# Fitting a minibinder to a deazaflavin-dependent oxidoreductase

An arginine on one of the target's strands sits where the starting binder's first helix meets its tail. The target is a nitroreductase family deazaflavin-dependent oxidoreductase from the Asgard group, and the binder has 63 residues.

Target: MVSEESNQETQDDLPRPGSALYKLRDSDEEKRKKAIKKYKRLNKYLILPLYRIGLLPLIGFGRIFLILKTKGRKTGKRRRTPLEYHRINDVIHIFSGRGEEADWLKNIKANPDEISVRHGFHWYPITAEFVENSSEKEEIYKWYVTEHKSSAKMLFGWDPKRDDPETTDFSQLINMVPIIRLYRKSD

Starting binder: MSEEEKKEEEKKDAPIITMVAIVALIIFLSSGGSFDEESIEAAVSEALFIMEQFDLQVVDEEQ

Predicted starting complex, target first:
């Protein structure tokens, strides 16, 4: 049985109250109808126009995230997890934002031969390699804040207007966030 | 992959892709982000981070 002590509400259930997705699933019929109407208006007046001018391809459909597919360590069932990825020196890297607690990370460790990805419109098996060297992780974080400033600011508050990659202390991130390299298998 | 296998994978992948897109769009519009690639990427990164915090994933019903 898994419990999230850092989240004292319905931590495993998404969407959460107050979110757009929760409002669409709300069992209160009047709230659900209102949410569906808002979603239809959003789709008509915002999402479809953004799609037509090409914004939706930029949401990371194969450029920012992939779908990692693992074998569940307890159930044996296939699990699909969307994860941000970065190509560093032509190798795909993913980060565990939940540290060692992430289900996908535990599944990789338990079933290392049962991993595949969807990357854009390409589906292929992979081998996972953990980045263990702290100096190597530090160089990866230096790269990340240089190449993805807005994400770095949003994710952990690194601000290019105040911070310098060469003087930043990445030790807490290095200790908390596993980094995994993904290599395409020849099969 | 056979064409049939690709169609099946797309059906199973589609809910996840749609959810990422919806959450990212909401974040982007709520943040007042500018219409540039870096701002859009940040919104997608935040959406993925949030979804990961709640272990949002799709489990295949049949193996």
């Amino acid at each position: 049985m898994v419990s999230e002590e850092s989240n004292q509400e319905t931590q495993d259930d998404l969407p959460r109250p107050g979110s757009a997705l929760y409002k669409l699933r709300d069992s209160d019929e009047e709230k659900r109808k209102k949410a569906i109407k808002k979603y239809k208006r959003l789709n008509k007046y915002l999402i479809l126009p953004l799609y037509r001018i090409g914004l939706l391809p930029l949401i990371g459909f194969g450029r920012i995230f992939l779908i990692l597919k693992t074998k569940g360590r307890k159930t044996g069932k296939r699990r699909r997890t969307p994860l941000e990825y970065h190509r560093i020196n032509d190798v795909i890297h993913i980060f565990s934002g939940r540290g060692e607690e992430a289900d996908w990370l535990k599944n990789i460790k338990a079933n290392p031969d049962e991993i595949s990805v969807r990357h854009g419109f390409h589906w292929y098996p992979i081998t996972a390699e953990f980045v263990e060297n702290s100096s190597e992780k530090e160089e990866i974080y230096k790269w990340y804040v240089t190449e993805h400033k807005s994400s770095a600011k949003m994710l952990f508050g690194w601000d290019p207007k105040r911070d310098d990659p060469e003087t930043t202390d990445f030790s807490q991130l290095i200790n908390m966030v596993p980094i995994i390299r993904l290599y395409r298998k020849s099969d | 992959m056979s064409e049939e296998e690709k169609k099946e994978e797309e059906k199973k992948d589609a809910p996840i892709i749609t959810m990422v897109a919806i959450v990212a769009l909401i974040i982007f519009l709520s943040s007042g982000g500018s219409f540039d690639e870096e701002s859009i990427e940040a919104a997608v990164s935040e959406a993925l981070f949030i979804m990961e915090q709640f272990d949002l994933q799709v489990v295949d019903e049949e193996q």

All structures and binding outcomes here are computed predictions, not measurements. Each trial makes replacements in the template, the best binder so far.

## Trial 1: Phe49Leu and Gln53Phe

Binder Phe49 rests on target Leu155, and Gln53 hydrogen-bonds to the target's Gly97 backbone. Do these replacements reduce predicted affinity?

No, it seems to increase, and this variant becomes the template. Leu49 meets target Ala20, Leu21 and Leu24, while Phe53 lies against Leu21, Leu24, Arg25, Gly97 and Arg98. Together they probably bury a largely hydrophobic patch.

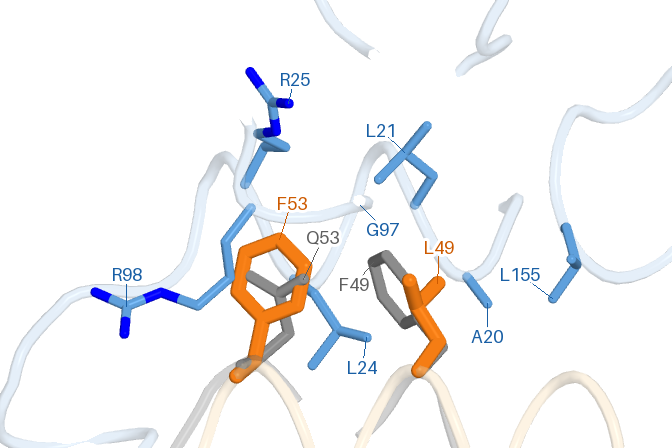
Phe49Leu and Gln53Phe near target Leu21, Leu24 and Leu155, with the old binder laid onto the new pose (old side chains gray, new orange, target blue). Each close-up shows one of several predicted models, with close polar atoms joined by dashes; a bond that most other predictions lack is treated as absent in the text.

## Trial 2: Glu41Asp and Phe53Leu

Binder Glu41 grazes target Ile64, His148 and Ser151, and Phe53 spans Leu21 to Arg98. Do the replacements tend to improve or spoil predicted binding?

They tend to spoil it. Asp41 gains a salt bridge with target Arg63, but Leu53 reaches only Leu24 and Ser27, suggesting that the broad ring is missed.

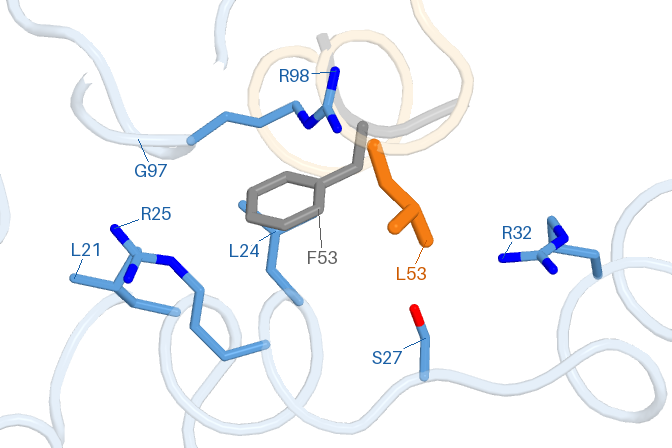
Phe53Leu beside target Leu21, Leu24, Ser27 and Arg98.

## Trial 3: Glu41Tyr and Leu48Gln

Binder Glu41 makes only light contact, while Leu48 nestles against target Phe65, Pro82 and Glu84. Is the variant predicted to bind less well than the template?

Yes, far less well, with no reliable placement on the target. A polar amide may suit Leu48's greasy surroundings poorly, though the bulky tyrosine could also be responsible.

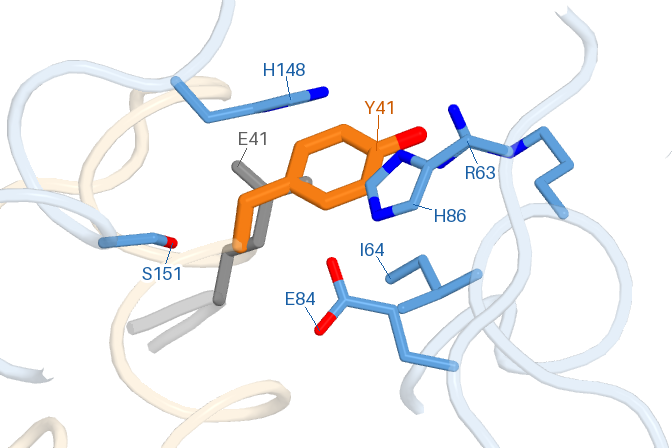
Glu41Tyr near target Arg63, Ile64, His148 and Ser151.

## Trial 4: Ile40Asp and Glu41Asp

Binder Ile40 has no consistent target partner, and Glu41 brushes target Ile64. How do these replacements alter predicted recognition?

It worsens sharply, and the binder's position becomes uncertain. Contacts offer no explanation. Asp41 still allows docking in trial 2, so Asp40, or two adjacent aspartates, may unsettle the helix.

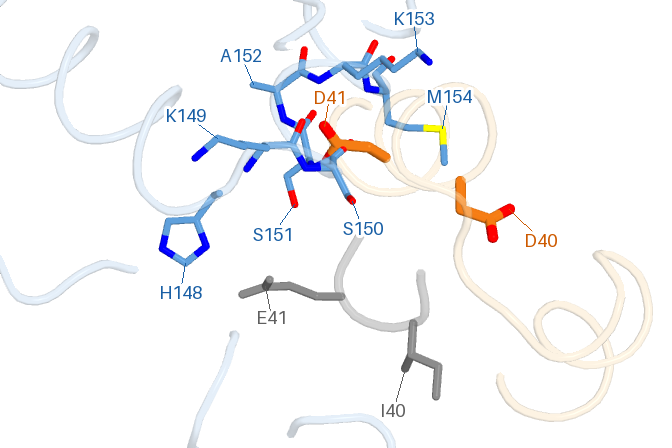
Ile40Asp and Glu41Asp near target His148 and Ser151, with the variant laid onto the template's pose.

## Trial 5: Lys12Tyr and Gln57Asp

Binder Lys12 lies against the like-charged target Arg80, and Gln57 skims Arg79, Arg80 and Thr81. Do these replacements reduce predicted affinity?

No, it seems to rise, giving a new template. Tyr12 rests on target Arg80 without repulsion, and Asp57 forms a salt bridge with Arg79 and touches Thr81. Both plausibly suit this positive strand.

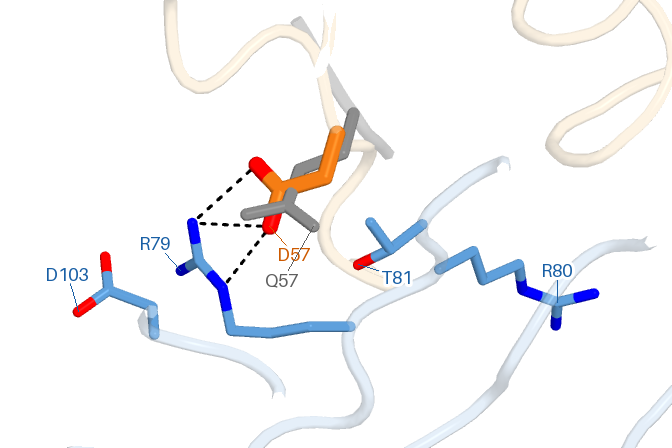
Gln57Asp beside target Arg79, Arg80 and Thr81.

## Trial 6: Glu38Trp and Glu41Leu

Binder Glu38 hydrogen-bonds to target Ser150. Glu41 now bonds to His148 and touches Ile64. Are the replacements expected to help or harm binding?

They are expected to harm it greatly, and no dependable pose emerges. Exchanging both carboxylates for hydrophobic groups probably leaves this polar edge without partners.

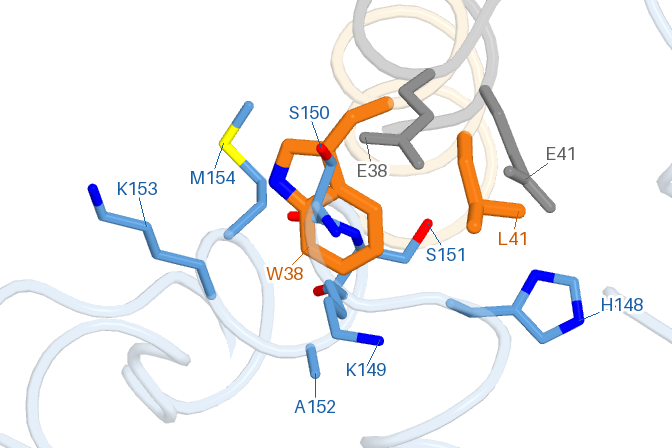
Glu38Trp and Glu41Leu near target His148 and Ser150, with the variant laid onto the template's pose.

## Trial 7: Met19Gln and Leu48His

Binder Met19 touches target Tyr39, Lys40 and Asn43, while Leu48 contacts Phe65, Pro82, Leu83 and Glu84. Does the variant bind less well in the prediction?

Yes, much less well, and it cannot be placed with confidence. Both positions become more polar, and the loss of Leu48's hydrophobic packing, shared with trial 3, is a likely contributor.

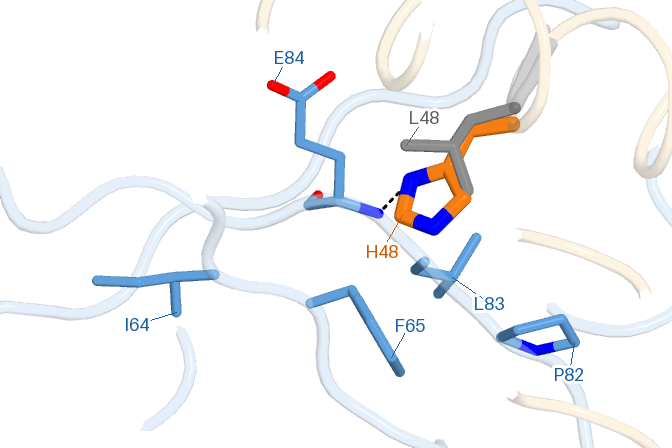
Leu48His beside target Phe65, Pro82, Leu83 and Glu84.

## Trial 8: Glu41Ser and Glu52His

Binder Glu41 bonds to target His148. Glu52 hydrogen-bonds to target Ser96, Trp104 and the backbone of Gly97 and Arg98. What happens to modelled recognition?

It deteriorates severely. Ser41 only grazes target Ser151, and His52 keeps the backbone and Trp104 bonds but loses Ser96. A carboxylate may fit this cluster of hydrogen-bond donors better, although neither replacement is tested alone.

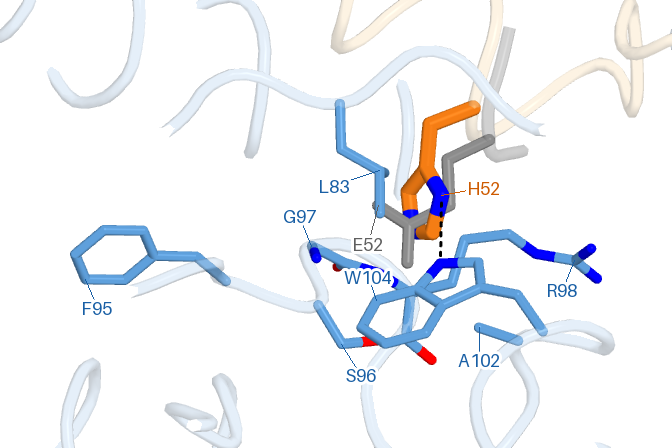
Glu52His among target Ser96, Gly97, Arg98 and Trp104.

## Trial 9: Tyr12Asp and Val23Phe

Binder Tyr12 leans on target Arg80, and Val23 on Tyr39. Do these replacements lower predicted affinity?

Yes, it seems to fall. Phe23 still meets target Tyr39, but Asp12 makes only a backbone hydrogen bond to Arg80. The binder's Glu8 and Glu9 also lose salt bridges. An uncharged ring may serve better here than another acid.

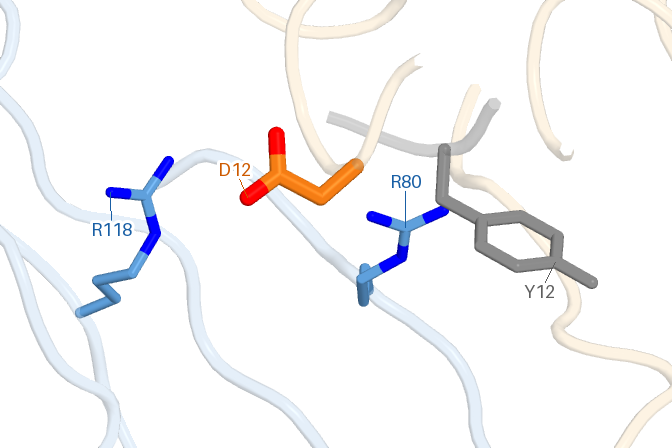
Tyr12Asp near target Arg80 and Arg118, with the old binder laid onto the new pose.

## Trial 10: Glu5Ser and Ile22Leu

Binder Glu5 hydrogen-bonds to target His122, and Ile22 touches Leu42 and Ile47. Do the replacements improve or spoil predicted binding?

They seem to do neither, so the template stays. Ser5 has no lasting contact, while Leu22 adds target Tyr39 and Asn43. Either both changes matter little or they cancel.

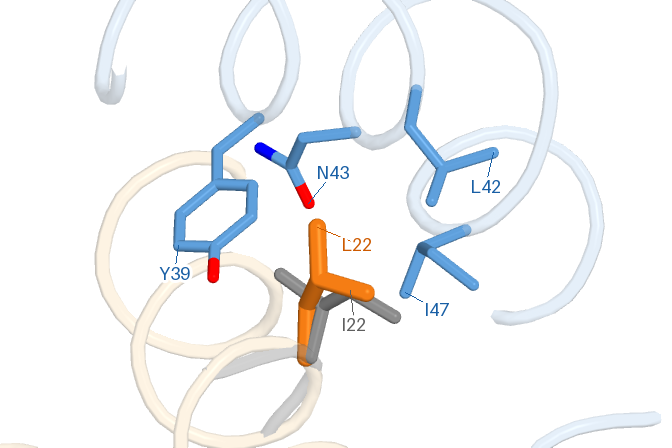
Ile22Leu beside target Tyr39, Leu42, Asn43 and Ile47.

## Trial 11: Glu10Arg and Ile16Met

Binder Glu10 forms a salt bridge with target Arg52, and Ile16 sits against Ile67, Arg80 and Pro82. Is the variant expected to bind less well than the template?

Yes, less well. Met16 keeps those partners and adds target Thr81, but Arg10 finds no stable contact. Reversing the charge opposite an arginine is the likelier cost.

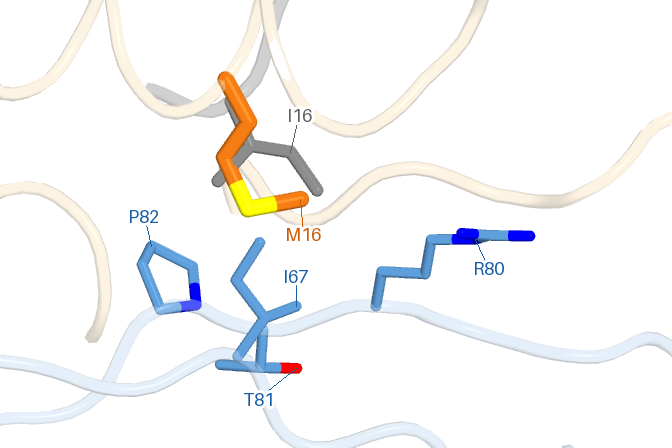
Ile16Met beside target Ile67, Arg80, Thr81 and Pro82.

## Trial 12: Leu48Arg and Glu52Arg

Binder Leu48 covers target Phe65 and Pro82, and Glu52 bonds to the Ser96 to Arg98 loop. How does predicted recognition change?

It becomes far worse, with no trustworthy pose. One arginine would probably bury a charge on hydrophobic surface, and the other would face hydrogen-bond donors and target Arg98.

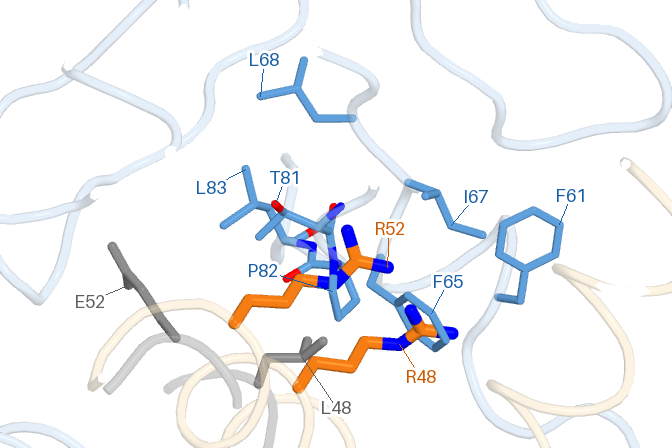
Leu48Arg and Glu52Arg near target Phe65, Pro82 and Leu83, with the variant laid onto the template's pose.

## Trial 13: Glu46Met and Phe53Ile

Binder Glu46 touches target Ala20 and Met154, while Phe53 bridges the Leu21 helix and the Gly97 loop. Do these replacements reduce computed affinity?

Yes, it appears to drop. Met46 keeps the same partners, but Ile53 retains only target Leu24. As in trial 2, a smaller aliphatic side chain seems unable to span the site.

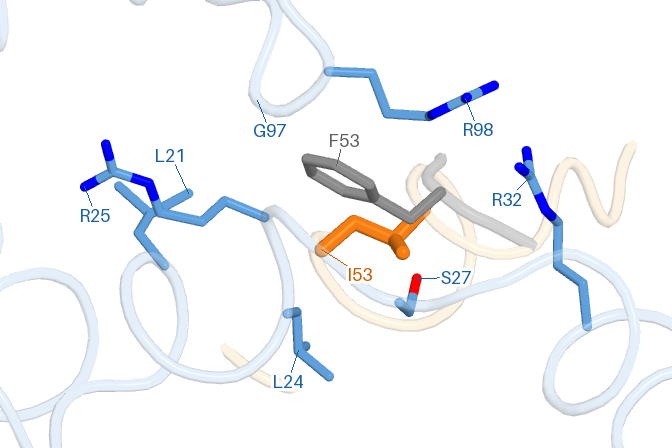
Phe53Ile beside target Leu21, Leu24, Gly97 and Arg98.

## Trial 14: Phe54Leu and Asp57Glu

Binder Phe54 lies along target Arg32, Ala35, Ile36 and Tyr39, and Asp57 pairs with Arg79. Do the replacements tend to strengthen or weaken predicted binding?

They tend to weaken it. Leu54 reaches only target Tyr39 and Lys40. Glu57 keeps the salt bridge and bonds to Thr81, but approaches the like-charged target Asp103. Lost packing, repulsion or both may be responsible.

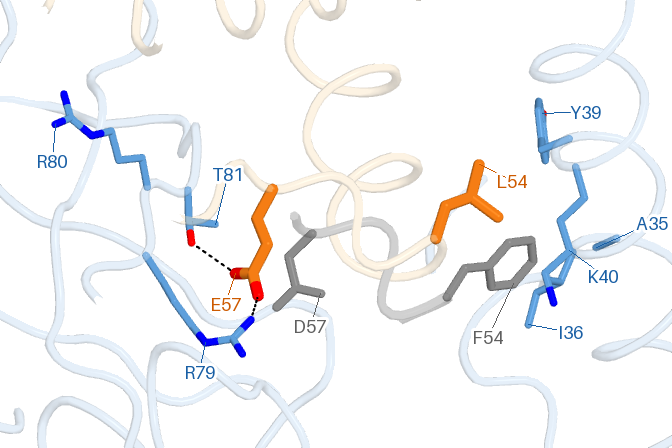
Phe54Leu and Asp57Glu near target Ile36, Tyr39, Arg79 and Thr81.

## Trial 15: Ile27Thr and Leu56Met

Binder Ile27 brushes target Met154, and Leu56 rests on Ile36. Is the variant predicted to bind less well than the template?

No, it is predicted to bind better and becomes the template. Thr27 has no persistent contact, while Met56 touches both target Ile36 and Tyr39. Methionine's reach may help, though the threonine could also contribute.

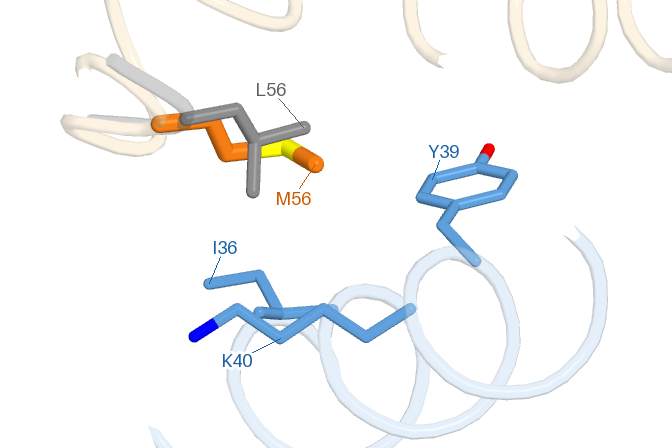
Leu56Met beside target Ile36, Tyr39 and Lys40.

## What the predictions favor

The best design carries Lys12Tyr, Ile27Thr, Phe49Leu, Gln53Phe, Leu56Met and Gln57Asp. It has a confidently modelled interface and is predicted to bind far better than the start.

Final binder: MSEEEKKEEEKYDAPIITMVAIVALITFLSSGGSFDEESIEAAVSEALLIMEFFDMDVVDEEQ

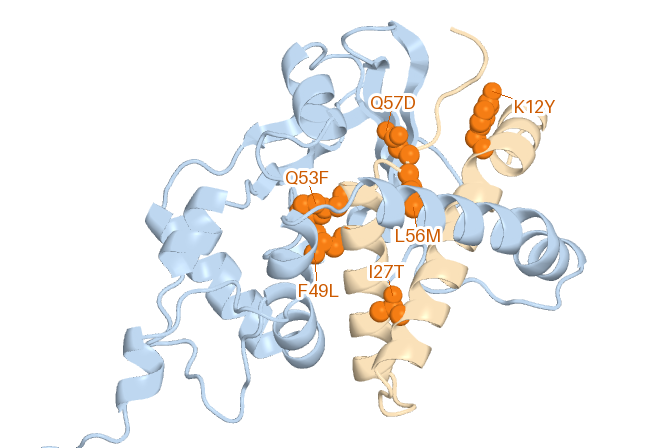
The final complex, with the target pale blue, the binder pale orange and side chains that differ from the start as orange spheres.

Because replacements come in pairs, individual preferences remain inferences. The predictions favor a hydrophobic center on the binder: Leu48 against target Phe65 and Pro82, Leu49 and aromatic Phe53 against Leu21 and Leu24, and Phe54 and Met56 against Ile36 and Tyr39.

Around it, they favor binder acids: Glu52 at the target's Gly97 loop, Glu38 at Ser150, Glu41 near Arg63 and His148, Glu10 at Arg52 and the short Asp57 at Arg79. Target Arg80 appears to prefer an uncharged ring at binder position 12.

They argue against polar or charged side chains at binder position 48, smaller aliphatic ones at 53 and 54, positive charges facing the target's arginines, and giving up the glutamates at 41 and 52.